The target is a Tir chaperone protein (CesT) family protein from Halodesulfovibrio.

Target sequence: MDNHTIIQGVLKEFGKIIDLESLALNQDGSCKLMFDNELEINFELDQTTDSLFLISPVAVGNEKLFADALQLNLFWGELNGCRFILLGNTNVLALMRRIPVERFDLITLETELEKFLETVSVWKQAFENKLQEEQESASTSDQYMQNFMNRV

Starting minibinder sequence: MSEEEERLERALEKYFLVWFFSQRPESGEYYVSRDPRMRKLYREFTEYVKREGIDPDDKEEAFRAFIEYVEERPEYLELMRSL

The predicted pose of the binder on its target:
């Protein structure tokens, strides 16, 4: 059974659970879910690695933010197995998670998607706070930077 | 207008748009709520729209109906305030 057929079968069952009867992978191996008009998750089948990728935008960034994200990629545990990537020819920072098709079933999708969405939510908020603090730091004291560092 | 009223207004619009876009799926793009309580609201509102003859393609008319539907039902108004 090919990868596309395997994923389509699982997505059909998942769609029943979330009231999306039409949920399906496009022929190019992609689809997009927008949760609560807030969290965008892109599914991308990569036939060269036999893997489904979960990809979600996190922030519109700058060179400083991208450098920070690259350093964070070394700390596997803090990213829950995700990696920061830069989307194409854009300034959009995203998180990416790989699921091998070999292990892909409904339970794995549900578990991995919930973890991924939590990770995305955490990092969207963290980078939003950091970018806000950079704007304030350009015109105000360093005290506001400490709230980000202290996680309050 | 209070911060509470502004927050409720934003939530109503945000979650209405999930329903509105979910009624016209484009190939490969899907709009859904993570919250099963919201998915129940959407199923009921879809039936309501059909029953009352409200045009689901008229965004403004449908949004006003959505606001009214939620505000008349304490369980859904409470849900909207909690999100």

All structures and effects on binding described here are computational predictions, not measurements.

## Variant 1: Y30L

Y30L ranks lower than the starting design. Tyr30 sits on the binder's strand, whose backbone pairs with target Lys32 and Met34. Its side chain lies against target Leu20, Ser22, Leu23 and Leu33 and hydrogen-bonds to the backbone of Ser22 and Ala24. Leucine keeps the pairing and packing but has no hydroxyl for those side-chain bonds, a likely reason for the drop. Binder Ser27 and Gly28 also lose hydrogen bonds to the target.

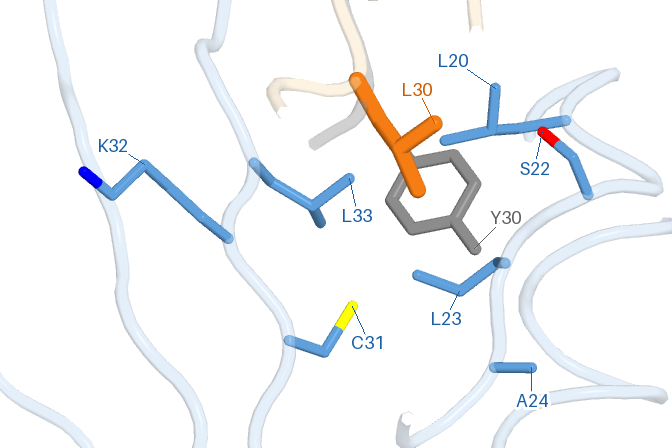
Y30L, with the old side chain gray, the new one orange and target residues, including Leu20, Ser22 and Ala24, blue. These views use one predicted model apiece and draw its polar contacts as dashes; the text follows the consensus of the predictions, so the two can differ.

## Variant 2: E29I

E29I is a predicted gain and becomes the best design so far. In the loop before the binder's strand, Glu29 rests against target Lys32. Isoleucine keeps that contact and also reaches Leu33, while binder Tyr30 picks up target Cys31. The added nonpolar packing may outweigh a lost hydrogen bond between binder Ser27 and target Asn26.

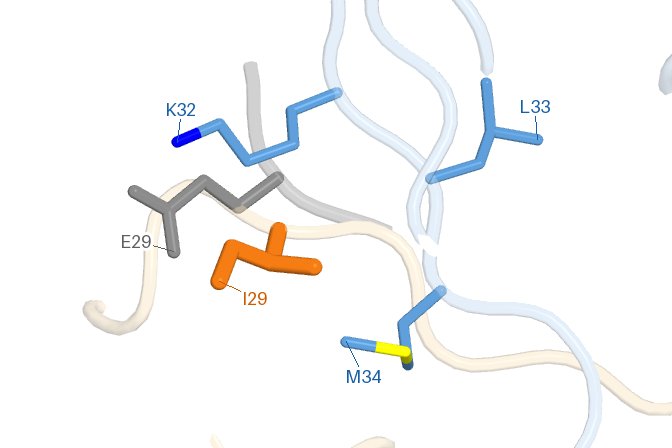
E29I beside target Lys32, Leu33 and Met34.

## Variant 3: Y30F/R43H

Added to E29I, Y30F/R43H ranks far lower. Phenylalanine keeps the ring but loses the hydrogen bonds to target Ser22 and Ala24 and the contact with Leu20. On the binder's second helix, Arg43 forms a salt bridge with target Asp19, whereas histidine makes no lasting contact. Either mutation, or both, could be responsible.

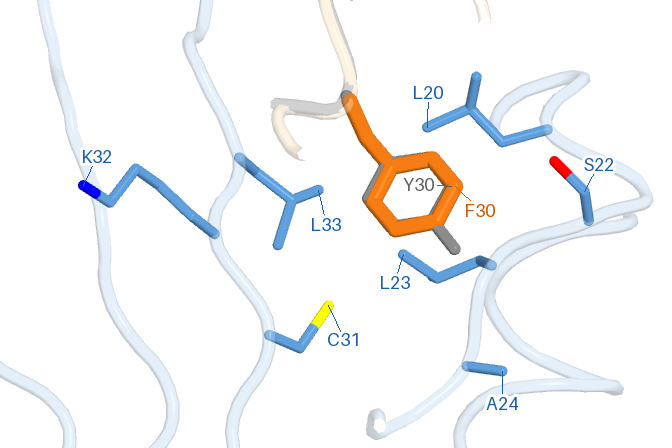
Y30F with target residues including Leu20, Ser22 and Ala24.

## Variant 4: R43E

R43E alone is predicted to be severely damaging. The salt bridge and packing with target Asp19 disappear, and binder Tyr30 loses touch with target Leu20. Glutamate puts a negative charge where a positive one met the aspartate, so the result suggests that this charge pair matters.

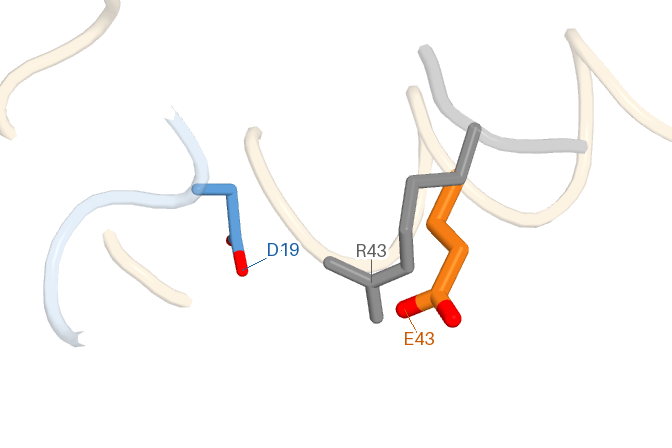
R43E and target Asp19.

## Variant 5: S33D/R43N

S33D/R43N underperforms by a wide margin in silico. Ser33, in the loop after the binder's strand, hydrogen-bonds to target Asp36, and aspartate replaces that bond with neighboring negative charges. Binder Asn43 hydrogen-bonds to target Asp19 but cannot form a salt bridge. Although binder Arg34 gains a salt bridge to Asp36, the first helix loses contacts with target Asp36 and Glu38. Both mutations plausibly worsen the charge match.

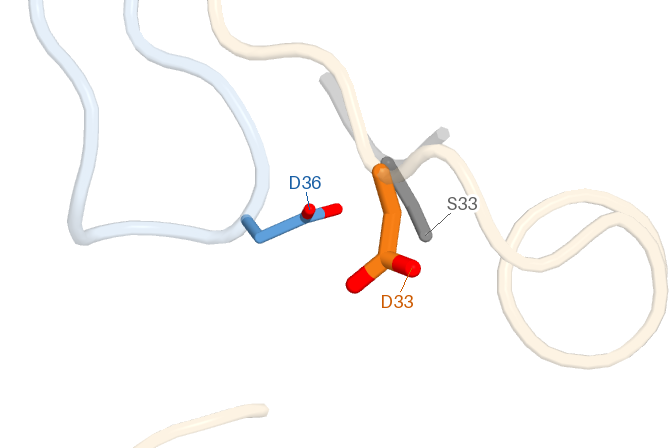
S33D next to target Asp36.

## Variant 6: V18L/S33E

By the model, V18L/S33E is far less likely to bind. Before the change, Val18 on the binder's first helix touches target Asp36 and Asn37, and Ser33 hydrogen-bonds to Asp36. The variant cannot be placed reliably on the target, so crowding by leucine and repulsion by glutamate are only possibilities.

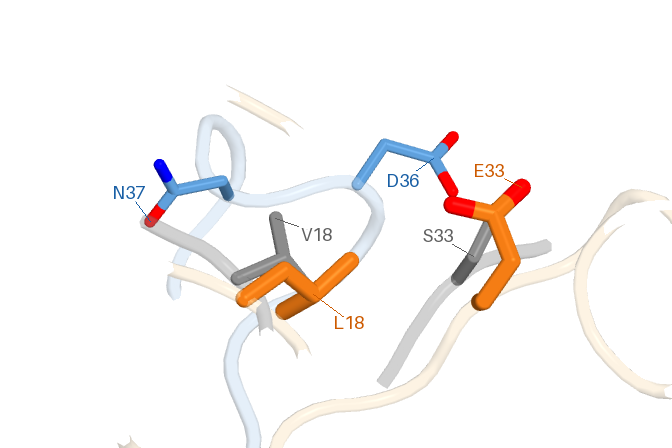
V18L/S33E with target Asp36 and Asn37.

## Variant 7: L17A/R39Y

L17A/R39Y is a predicted loss. On the binder's first helix, Leu17 only grazes target Asn37, while alanine settles against it. On the second helix, tyrosine keeps the contacts of Arg39 with target Ile18 and Asp19, but removes a positive charge near that aspartate. Binder Val32 also loses its contact with Ile18. This variant cannot separate the two mutations' effects.

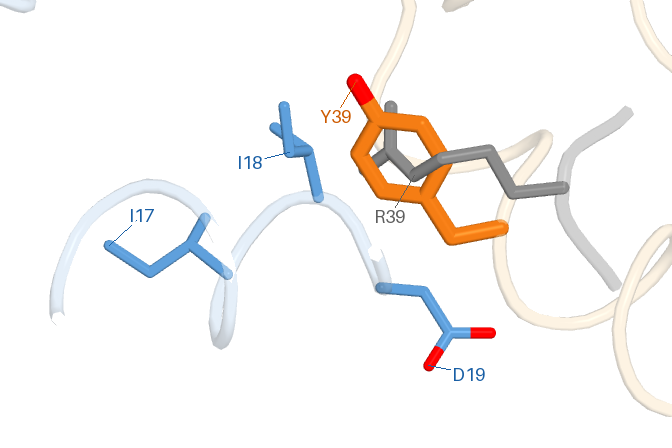
R39Y near target Ile17, Ile18 and Asp19.

## Variant 8: E9A

E9A is predicted to be tolerated, ranking about level with the best design so far, and is not carried forward. Neither side chain at this position on the binder's first helix makes lasting contact with the target, which fits the outcome.

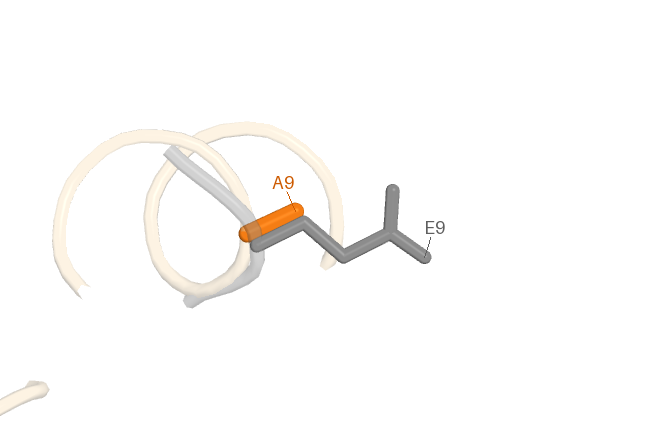
E9A, with no target residue close enough to draw.

## Variant 9: V18A/Y30W

A large predicted loss follows V18A/Y30W. Alanine scarcely reaches target Asp36 and Asn37, against which binder Val18 packs. Tryptophan preserves the strand pairing and most of the packing, but loses target Cys31 and the hydrogen bonds to Ser22 and Ala24. Every replacement of binder Tyr30 loses those bonds and ranks lower, although only Y30L tests the position alone.

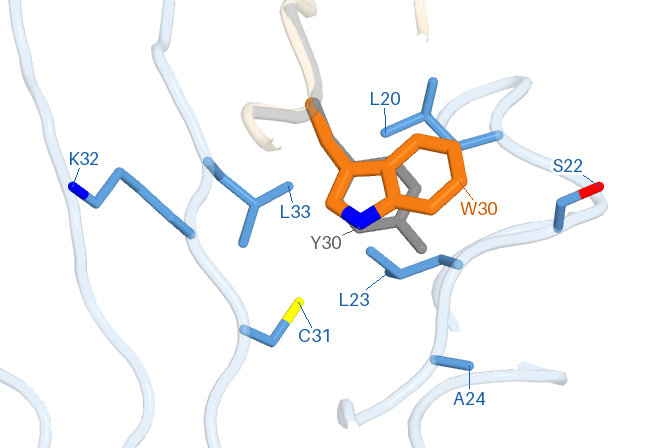
Y30W among target residues including Ser22, Ala24 and Cys31.

## Variant 10: Y31Q/R34S

Y31Q/R34S ranks far below the best design so far. On the binder's strand, glutamine still lies against target Met34, as Tyr31 does. In the following loop, Arg34 reaches target Phe35 and Leu117. Serine keeps Phe35 and the backbone hydrogen bond to Asp36, and adds another bond to Asp36, but loses Leu117. The cost may come from the lost reach and charge, the lost aromatic ring, or both.

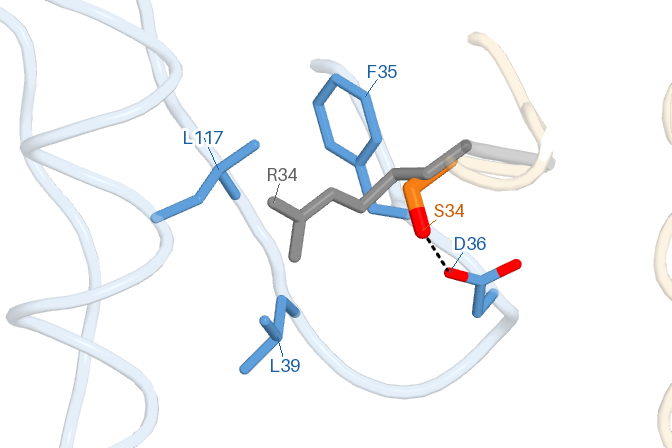
R34S with target Phe35, Asp36, Leu39 and Leu117.

## Variant 11: R39Y

On its own, R39Y underperforms in silico. Tyrosine keeps target Ile18 but here loses Asp19, and binder Val32 loses target Leu20. R39Y therefore does not need L17A to lower the ranking. Both variants containing it remove a positive charge near Asp19 and disturb the packing of Val32, either of which may explain the result.

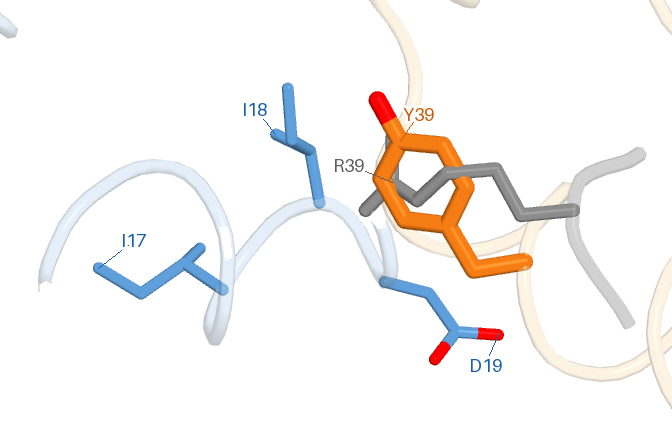
R39Y alongside target Ile17, Ile18 and Asp19.

## Variant 12: M1P/S33A

M1P/S33A is predicted to be advantageous, and both mutations join E29I in the best design so far. The binder's first residue has no lasting target contact before or after. Ala33 gives up serine's hydrogen bond and only brushes target Asp36, while binder Arg34 now packs against that aspartate. Its location makes S33A the more plausible contributor, but no variant isolates it, and the contacts do not clearly explain the gain.

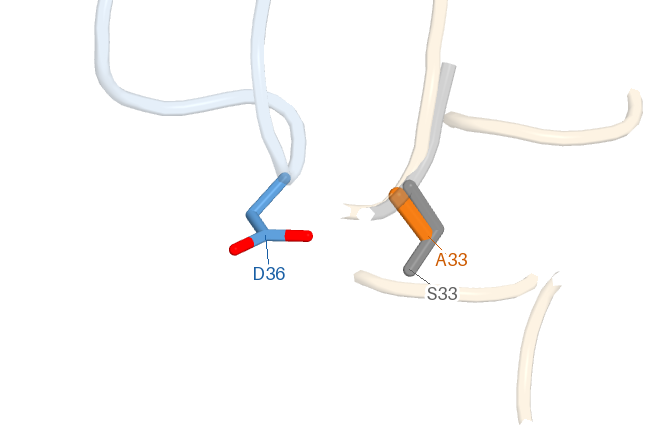
S33A beside target Asp36.

## Variant 13: K14L

K14L makes the updated design far less likely to bind, by the model. Lys14, on the binder's first helix, lies against target Asp36 and Glu38 and forms a salt bridge with Glu38. With leucine, no dependable bound arrangement emerges. A nonpolar side chain probably suits this acidic patch poorly.

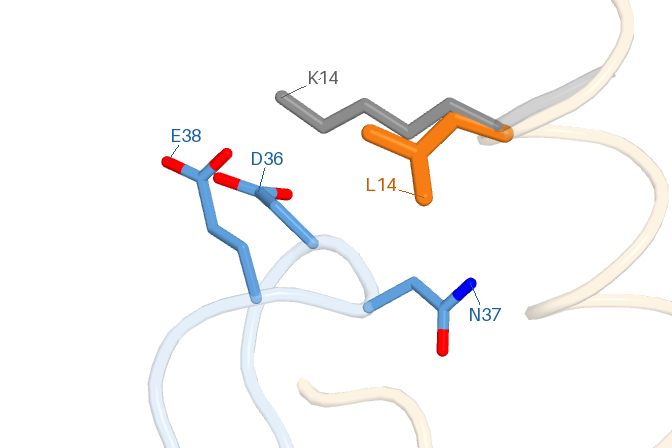
K14L laid onto the earlier design's pose, with target Asp36, Asn37 and Glu38.

## Variant 14: E26R/P74E

E26R/P74E leaves the ranking about unchanged and is not kept. Binder position 26 is in a loop and position 74 in the fourth helix. Neither engages the target steadily before or after, which may be why even a charge reversal is tolerated.

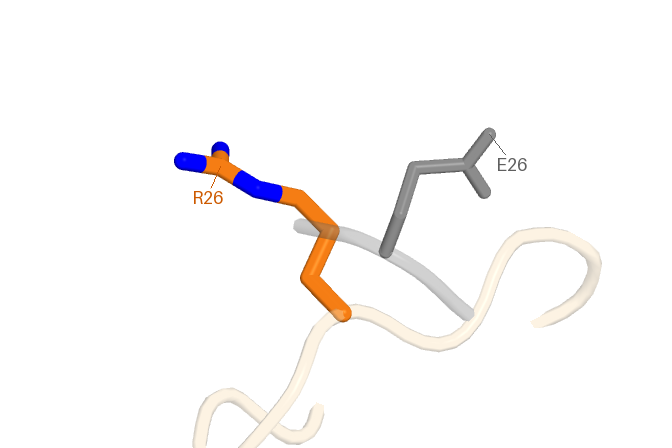
E26R, with no target residue near enough to show.

## Variant 15: K14R/R24N

K14R/R24N performs about as well in silico as the best design so far, which stays unchanged. Binder Arg14 no longer packs against target Glu38 but keeps the salt bridge to it and the contact with Asp36. Binder loop position 24 has no stable target contact in either form. Read alongside K14L, this suggests that positive charge matters more than exact shape at position 14.

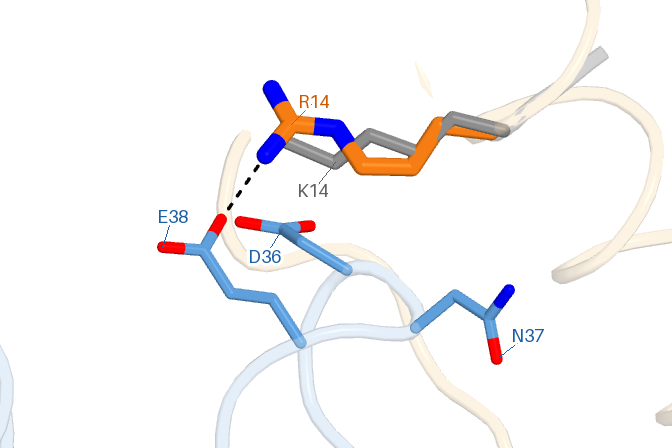
K14R with target Asp36, Asn37 and Glu38.

## Variant 16: Y15P/G28A

Y15P/G28A brings a large predicted loss. Beforehand, binder Tyr15 rests on target Asp36, and binder Gly28 lightly touches target Lys32. The variant has no reliable placement, so its contacts offer no explanation. Proline may disrupt the first helix, and alanine may restrict a loop shape that glycine allows.

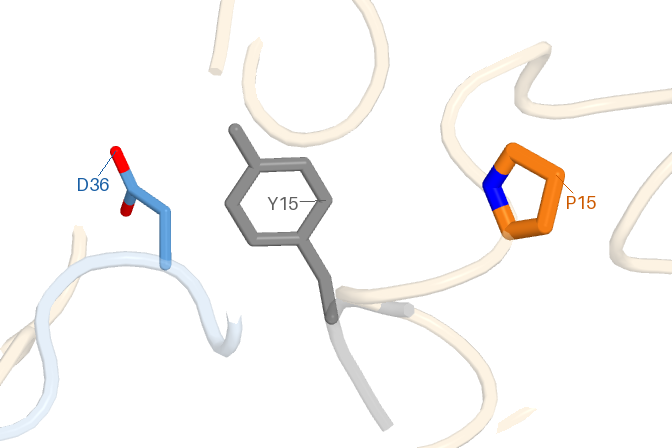
Y15P laid onto the earlier design's pose, with target Asp36.

## The resulting design

The best design overall carries M1P/E29I/S33A. It ranks far higher than the start, and its interface is predicted with confidence.

Final sequence: PSEEEERLERALEKYFLVWFFSQRPESGIYYVARDPRMRKLYREFTEYVKREGIDPDDKEEAFRAFIEYVEERPEYLELMRSL

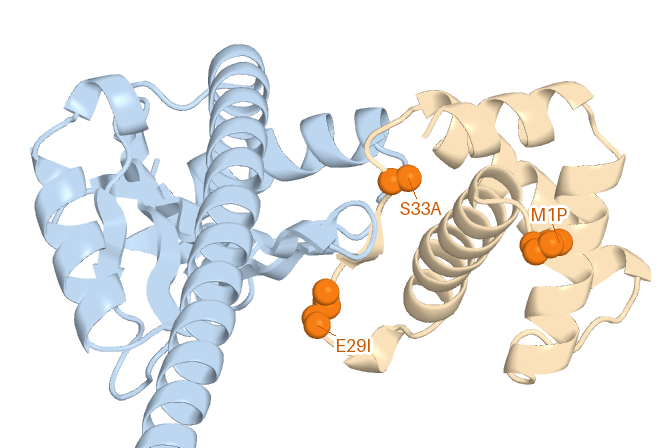
The final complex, with the target pale blue, the binder pale orange and the M1P/E29I/S33A side chains as orange spheres.

## What this target wants

The predictions favor a binder strand that pairs, through Tyr30 and Val32, with the backbone of target Lys32, Met34 and Asp36. Tyrosine suits position 30, apparently because it offers both a ring for packing and a hydroxyl for the backbone of target Ser22 and Ala24. Nonpolar side chains flank it: Val32 covers target Ile18, Leu20 and Phe35, and isoleucine is preferred to glutamate at binder position 29. Alanine at 33 is favored when combined with M1P.

Around the strand, the predictions favor long, positive side chains facing the target's acids: lysine or arginine at 14 for Glu38, Arg43 for Asp19, Arg39 near Ile18 and Asp19, and Arg34 for Glu114 as well as packing against Phe35 and Leu117.

They argue against removing or reversing those charges and against replacing Tyr30. On the weaker evidence of paired mutations, they also disfavor an acid at binder position 33, a different size at Val18 and proline at 15.